# Mutating a minibinder against a bacterial pyrophosphokinase

The starting design was a 76-residue helical minibinder against 2-amino-4-hydroxy-6-hydroxymethyldihydropteridine pyrophosphokinase, a bacterial folate-pathway enzyme. All structures and binding effects here were computed, not measured.

Target: MAIASSSVAVRVLLALGSNLGDRIGYLRAATAAIVERGYLERVRFSPIYETAPVGCSDQPNFLNCCITGTTSLPPDQLHSTLKALEVELGRKPRPRWHEREIDVDLILYGNLILRTPELEIPHPQALERAFVLIPAQAIAPEWIFPGTGRTIGELAATVKAEPPLRQIEESLFH

Starting binder: QTEEERILRRFRRYLRRFLRRIENGESPEEINLYFRALEALFDFYLRRFPRGSENYRELRRLFREMARRFREWRAR

Computed backbone of the complex, before any changes:
């Protein structure tokens, strides 16, 4: 007799960003907490990319990366857990378009399409963001982006990369 | 409770969980990844403690114990 599992593991794509302070340290700490606490399992890490901020020439450059893995957390719980992690790591409240110690964004949650005031999946701006799609295609090029009928690789090939992205030598781990 | 005390309590949980993962026979790949994650968290949080303070020394002690247990596991 088969015993039914009480949870279903769902593949997810997260985007991480930092343009303030020890940017590498923030990306590594966020990723490390996600791994250590088991929010995601079977985690894969993209290279880290650097790009200039849009619309403000005096802010530091962003570092961006993506991670993939599987989760047993429901999407609202995963989202709230990631936002709590930002605060734990030292994210300060600031106006939009200002510097950030750390962002951890839920981009994709399996094939889910969800639009609520609290949570939108896929992330509503992901299709326009080279700093999401380019790191994502390094680790999940074959994933279908829900609602588009296209792979992440196909979307990354046509996304406008202005300002341009530069892969840096440092990595999350290894 | 202070932020430092919260971080120390968190690291005590990390140590217990790490030891449990070793005891449960998780793969070498997973154990190595978890230790590197613990190392990254230690490096990140240690900088927030006043150097030489009691809490600074305690956080270092906790990580040294994790590292010792990791080395013992690798030597098996």
């Amino acid at each position: 007799m088969a015993i039914a599992s009480s949870s279903v593991a769902v593949r997810v794509l997260l985007a991480l960003g930092s343009n303030l302070g020890d940017r590498i340290g923030y990306l590594r700490a966020a990723t490390a907490a996600i791994v250590e606490r088991g929010y995601l399992e079977r985690v894969r890490f993209s290279p880290i990319y650097e790009t200039a901020p849009v619309g403000c020439s005096d802010q530091p450059n962003f570092l961006n990366c993506c991670i993939t893995g599987t989760t047993s957390l429901p999407p609202d719980q995963l989202h709230s857990t990631l936002k709590a992690l930002e605060v734990e790591l030292g994210r300060k409240p600031r106006p939009r378009w200002h510097e950030r110690e750390i962002d951890v964004d839920l981009i994709l949650y399996g094939n889910l399409i969800l639009r609520t005031p609290e949570l939108e999946i896929p992330h509503p701006q992901a299709l326009e963001r080279a700093f999401v799609l380019i790191p994502a295609q390094a680790i999940a090029p074959e994933w279908i982006f829900p609602g588009t009928g296209r792979t992440i690789g196909e979307l990354a090939a046509t996304v406008k990369a202005e300002p341009p992205l530069r892969q840096i030598e440092e990595s999350l781990f290894h | 409770q202070t932020e430092e005390e919260r971080i120390l309590r968190r690291f005590r949980r990390y140590l217990r969980r790490f030891l449990r993962r070793i005891e449960n026979g998780e793969s070498p790949e997973e154990i190595n990844l978890y230790f590197r994650a613990l190392e990254a968290l230690f490096d990140f949080y240690l900088r927030r403690f006043p150097r030489g303070s009691e809490n600074y020394r305690e956080l270092r002690r906790l990580f040294r114990e994790m590292a010792r247990r990791f080395r013992e596991w690798r030597a098996r």

The binder's second helix lay along the target helix spanning G25 to R37. Binder L33, Y34, A37, L38, L41 and F44 supplied the packing, while Y45, R47 and R48 made polar contacts with target E88, D22 and L89, respectively. From the first helix, R10, Y14 and R17 reached the target's E36, R37 and E88.

Each variant was compared with the parent sequence, meaning the best design up to that point.

## R10K and R17Y

This variant came out far behind in the prediction. Binder K10 preserved arginine's salt bridge to target E88, but Y17 lost the hydrogen bond to the target's E36 backbone. That loss alone may not explain so large a drop.

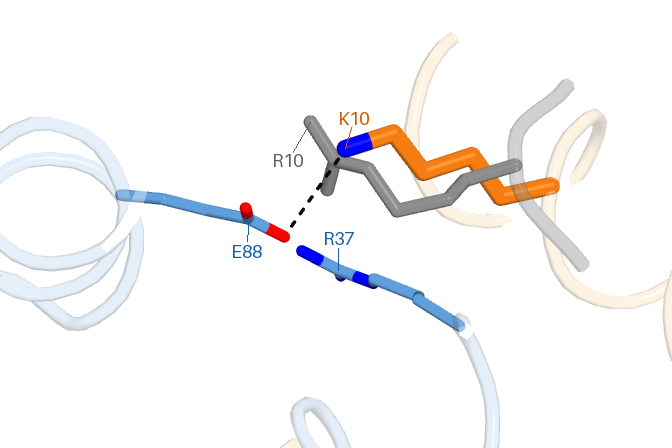
R10K beside target R37 and E88, with the old side chain gray, the new one orange and target residues blue. Dashes in these pictures mark polar contacts in a single prediction; the discussion ignores those that don't recur across predictions.

## R10G and R36Q

Together these mutations were computed to be favorable, and the variant became the parent sequence. Binder R36 had only grazed the target's C-terminus, whereas Q36 packed against F173 and hydrogen-bonded to the H174 backbone. Binder A40 also settled against target R28 and F173.

G10 gave up the salt bridge to target E88 but removed a positive charge near target R37, and binder R17 lost its backbone hydrogen bond. Either mutation could have driven the gain.

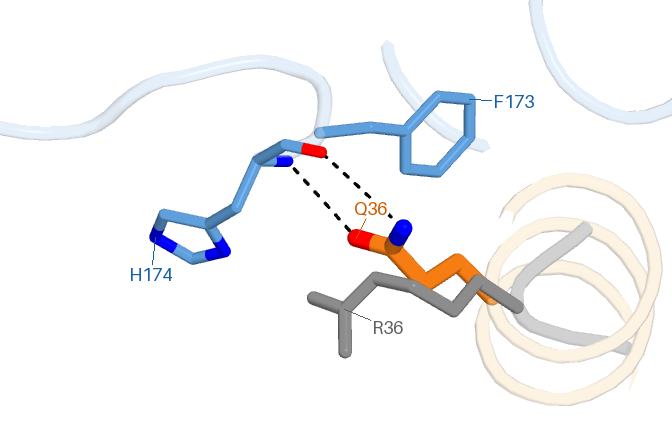
R36Q with target F173 and H174.

## L33V and A37Q

The prediction put this pair far behind, with no reliable binding pose. In the parent sequence, binder L33 lay against target V35 and F45, and binder A37 against target A32. Valine may have been too short for the first site, or glutamine too bulky for the second.

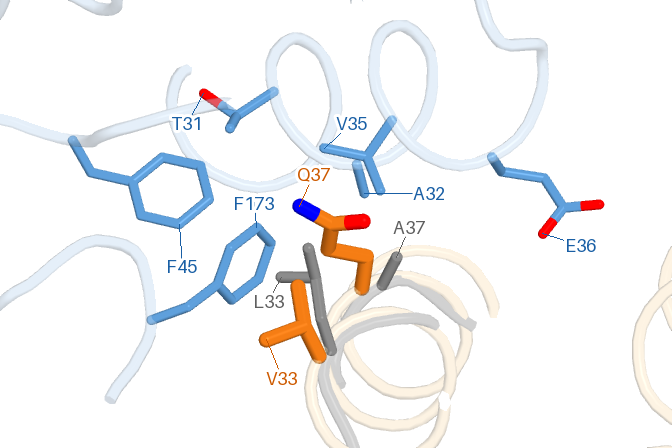
L33V and A37Q overlaid on the earlier design's pose, with target T31, A32, V35, E36, F45 and F173.

## L38I and F44M

This combination was computed to be unfavorable. Binder position 38 only brushed target E36 with either side chain. M44 retained the ring's contacts with target G25, Y26 and A29 but lost L89, suggesting that a slender chain covered this hydrophobic patch less well.

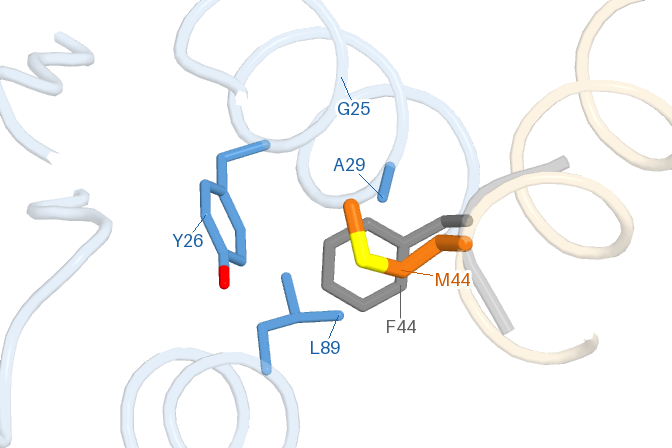
F44M with target G25, Y26, A29 and L89.

## L33Y and A40K

With these mutations the design fell far behind, and the prediction found no dependable pose. Both enlarged a packed binder residue: L33 against target V35 and F45, and A40 against target R28 and F173. Crowding was a plausible cause, as was lysine's positive charge approaching R28.

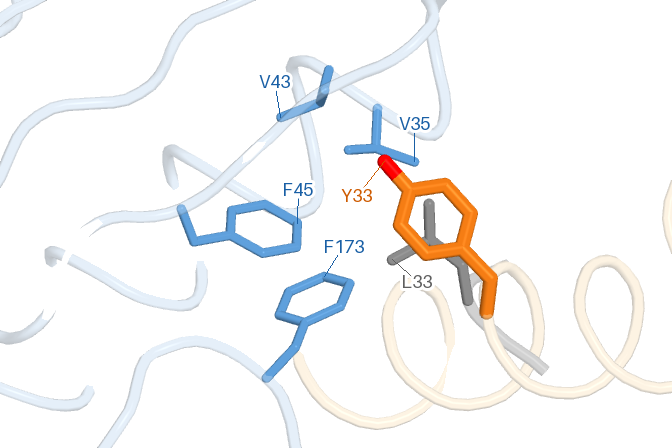
L33Y with target V35, V43, F45 and F173.

## A37S and R48L

The computed effect was strongly unfavorable, leaving the binder's placement uncertain. Serine put a hydroxyl where binder A37 had made nonpolar contact with target A32. Leucine could not replace binder R48's hydrogen bonds to the backbone of target E88 and L89. Either change could have unsettled the interface.

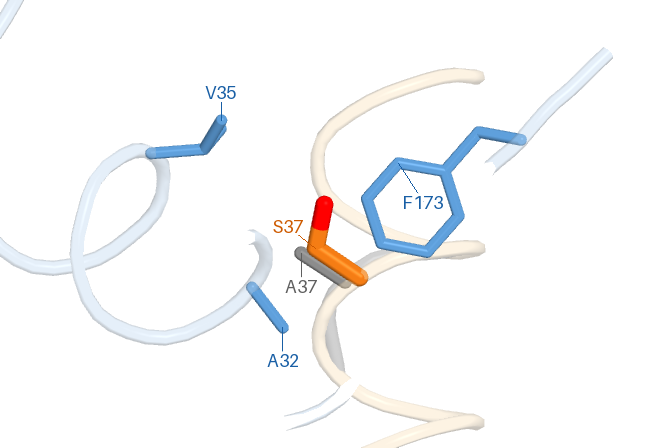
A37S overlaid on the earlier design's pose, with target A32, V35 and F173.

## L33V and A40P

This variant landed far behind in the prediction, without a trustworthy pose. Valine shortened the binder side chain that had reached target V35 and F45. Proline, lacking a backbone NH, may have distorted the second helix where A40 had met target R28 and F173.

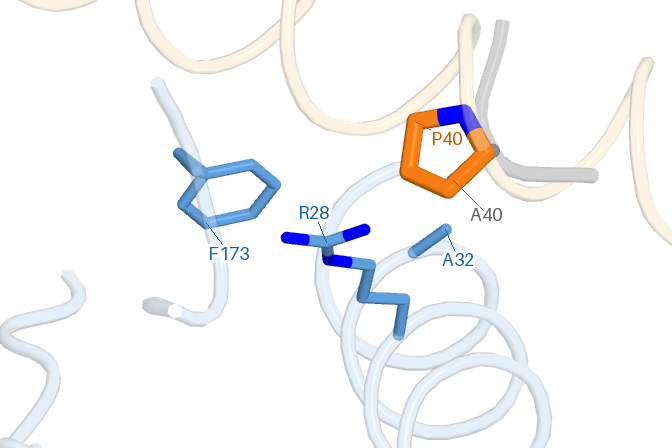
A40P with target R28, A32 and F173.

## L38Q and F44L

The pair came out behind in the prediction. Binder Q38 turned a marginal contact with target E36 into packing and a hydrogen bond, while L44 kept target Y26, A29 and L89 but lost G25. The new polar contact may not have compensated for losing the broad aromatic face.

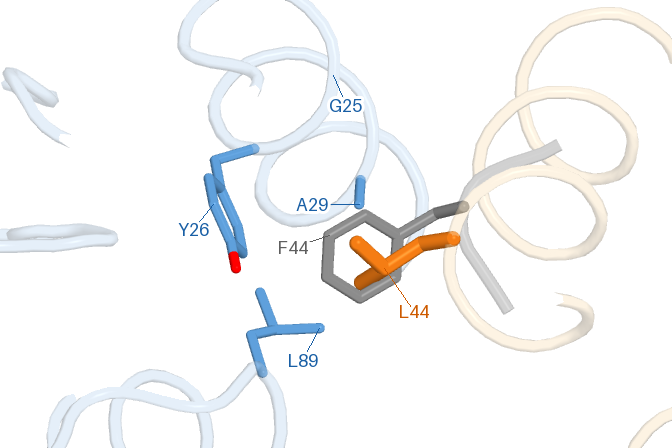
F44L with target G25, Y26, A29 and L89.

## Y14M and R17E

The prediction was essentially unchanged, so the parent sequence stayed. Binder M14 still leaned on target E36 but lost tyrosine's hydrogen bond to target R37, and E17 gave up the salt bridge R17 had been making with E36. Binder Y34 shifted from target V35 to hydrogen-bond with E36, perhaps compensating.

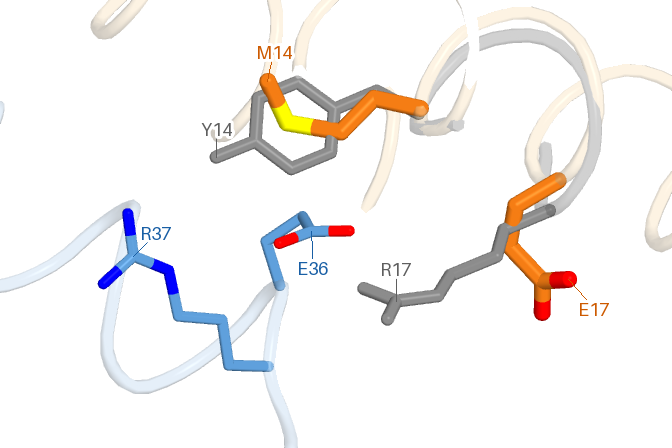
Y14M and R17E with target E36 and R37.

## Y14R and R21H

These mutations were unfavorable in the calculation. Binder R14 gained a salt bridge to target E36, but replaced a hydrogen bond to target R37 with a like-charge encounter. H21 lost arginine's bond to the E36 backbone, and binder Y34 and L41 shed some packing. Those costs apparently outweighed the new bridge.

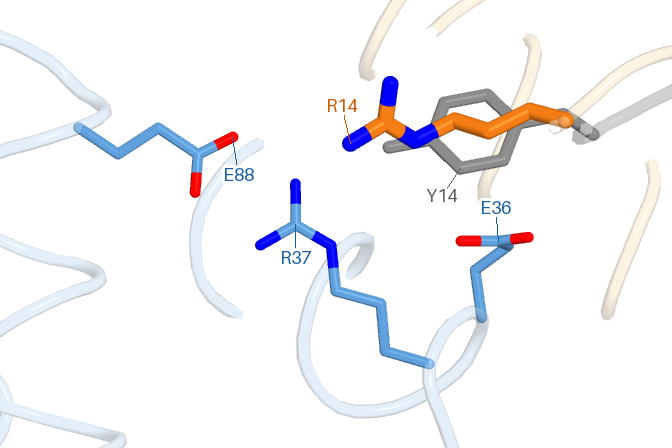
Y14R with target E36, R37 and E88.

## Y34R and D43N

This variant came out ahead in the prediction and became the parent sequence. Where binder Y34 had simply rested on target V35, R34 hydrogen-bonded to its backbone and formed a salt bridge with target E36. Binder position 43 made no lasting target contact before or after. Arginine was therefore the likelier contributor, though it was not tested alone.

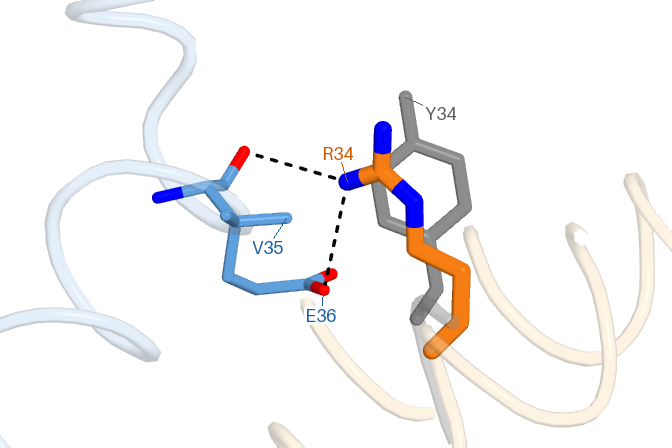
Y34R with target V35 and E36.

## F44L and Y45A

A large computed penalty followed these mutations. Binder L44 held on to target Y26 and A29 but lost L89, and A45 dropped tyrosine's hydrogen bond to target E88. Shrinking both neighbors probably loosened this end of the interface.

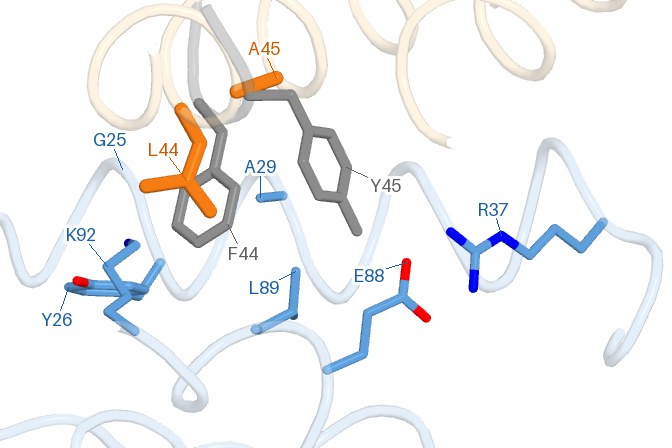
F44L and Y45A with target G25, Y26, A29, R37, E88, L89 and K92.

## E26A and R47P

This variant finished about level in the prediction and was not carried forward. Binder position 26, in a loop, stayed clear of the target. P47 removed the salt bridge to target D22, and binder R17 lost its bridge to target E36, while binder A37 and L41 gained packing on E36. The D22 bridge thus looked dispensable here.

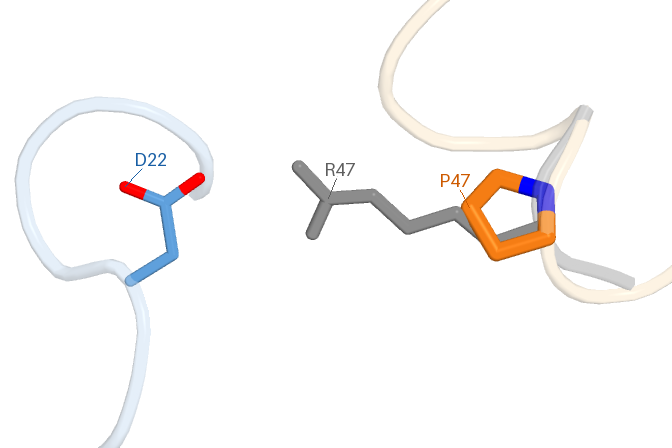
R47P with target D22.

## R34L and F44Y

Together these were computed to be strongly unfavorable. Binder L34 hardly reached target V35 and E36, forfeiting arginine's polar bonds. Y44 preserved the ring's packing and hydrogen-bonded to the target's L89 backbone, but binder R48 lost its own bond there. The hydroxyl may merely have displaced an existing partner, leaving the loss at 34 uncompensated.

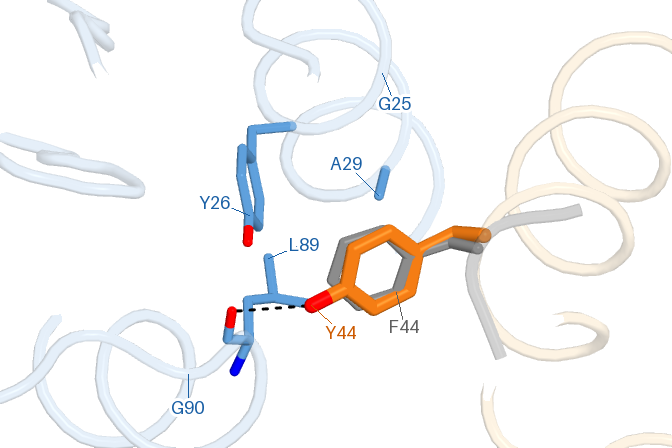
F44Y with target G25, Y26, A29, L89 and G90.

## F44I and R47V

The prediction placed this variant behind the parent sequence. Binder I44 picked up target G25 but lost L89, and V47 could not bridge to target D22. New polar contacts from binder R6 and Y45 did not make up the difference. Since the D22 bridge had been expendable before, replacing the ring was the likelier cause.

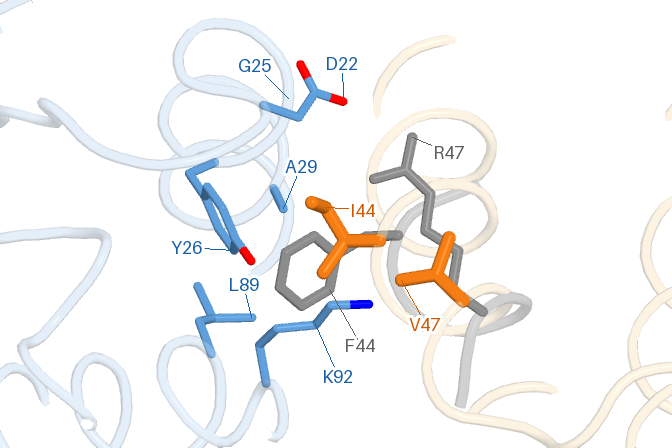
F44I and R47V with target D22, G25, Y26, A29, L89 and K92.

## A37E and R47P

This pair came out far behind in the prediction, with no convincing pose. P47 again removed the arginine that paired with target D22, but had been tolerated alongside E26A. That pointed to binder E37, which put a larger, charged side chain into alanine's close fit against target A32, near the acidic E36.

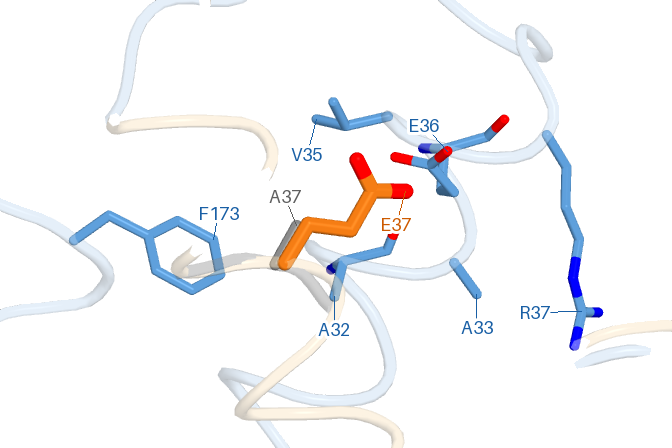
A37E overlaid on the earlier design's pose, with target A32, A33, V35, E36, R37 and F173.

## The final design

The best design carried R10G, Y34R, R36Q and D43N. It came out far ahead of the start in the prediction, with a confidently modelled interface.

Final binder: QTEEERILRGFRRYLRRFLRRIENGESPEEINLRFQALEALFNFYLRRFPRGSENYRELRRLFREMARRFREWRAR

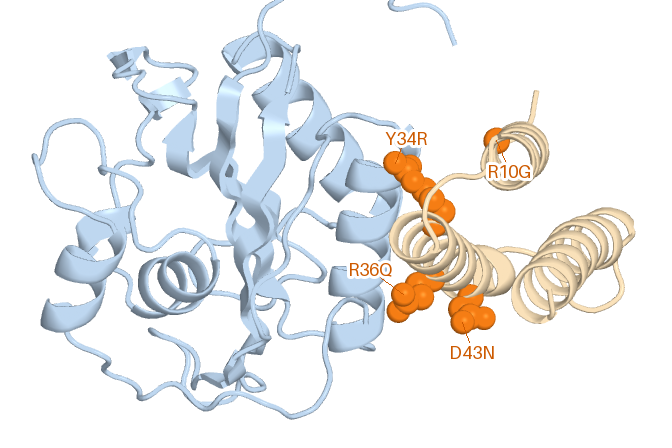
The final complex, with the target pale blue, the binder pale orange and side chains that differ from the start as orange spheres.

## What this target wants

The predictions favored a helix with a close-fitting nonpolar face. That meant binder L33 against target F45 and F173, small alanines at 37 and 40 against target A32, R28 and F173, and L41 against target A29, A32 and A33. Phenylalanine at 44 covered target Y26, A29 and L89, and every variant replacing it fell behind.

Around that core, the favored design used polar side chains that could also reach the target's backbone: R34 at V35 and E36, Q36 at H174, and Y45 and R48 at E88 and L89. The salt bridges from binder positions 10, 17 and 47 appeared less important.

The predictions argued against resizing L33, putting bulk, polarity or proline at 37 or 40, and stripping the polar groups from 34, 45 or 48. Because all mutations came in pairs, these preferences remain inferences.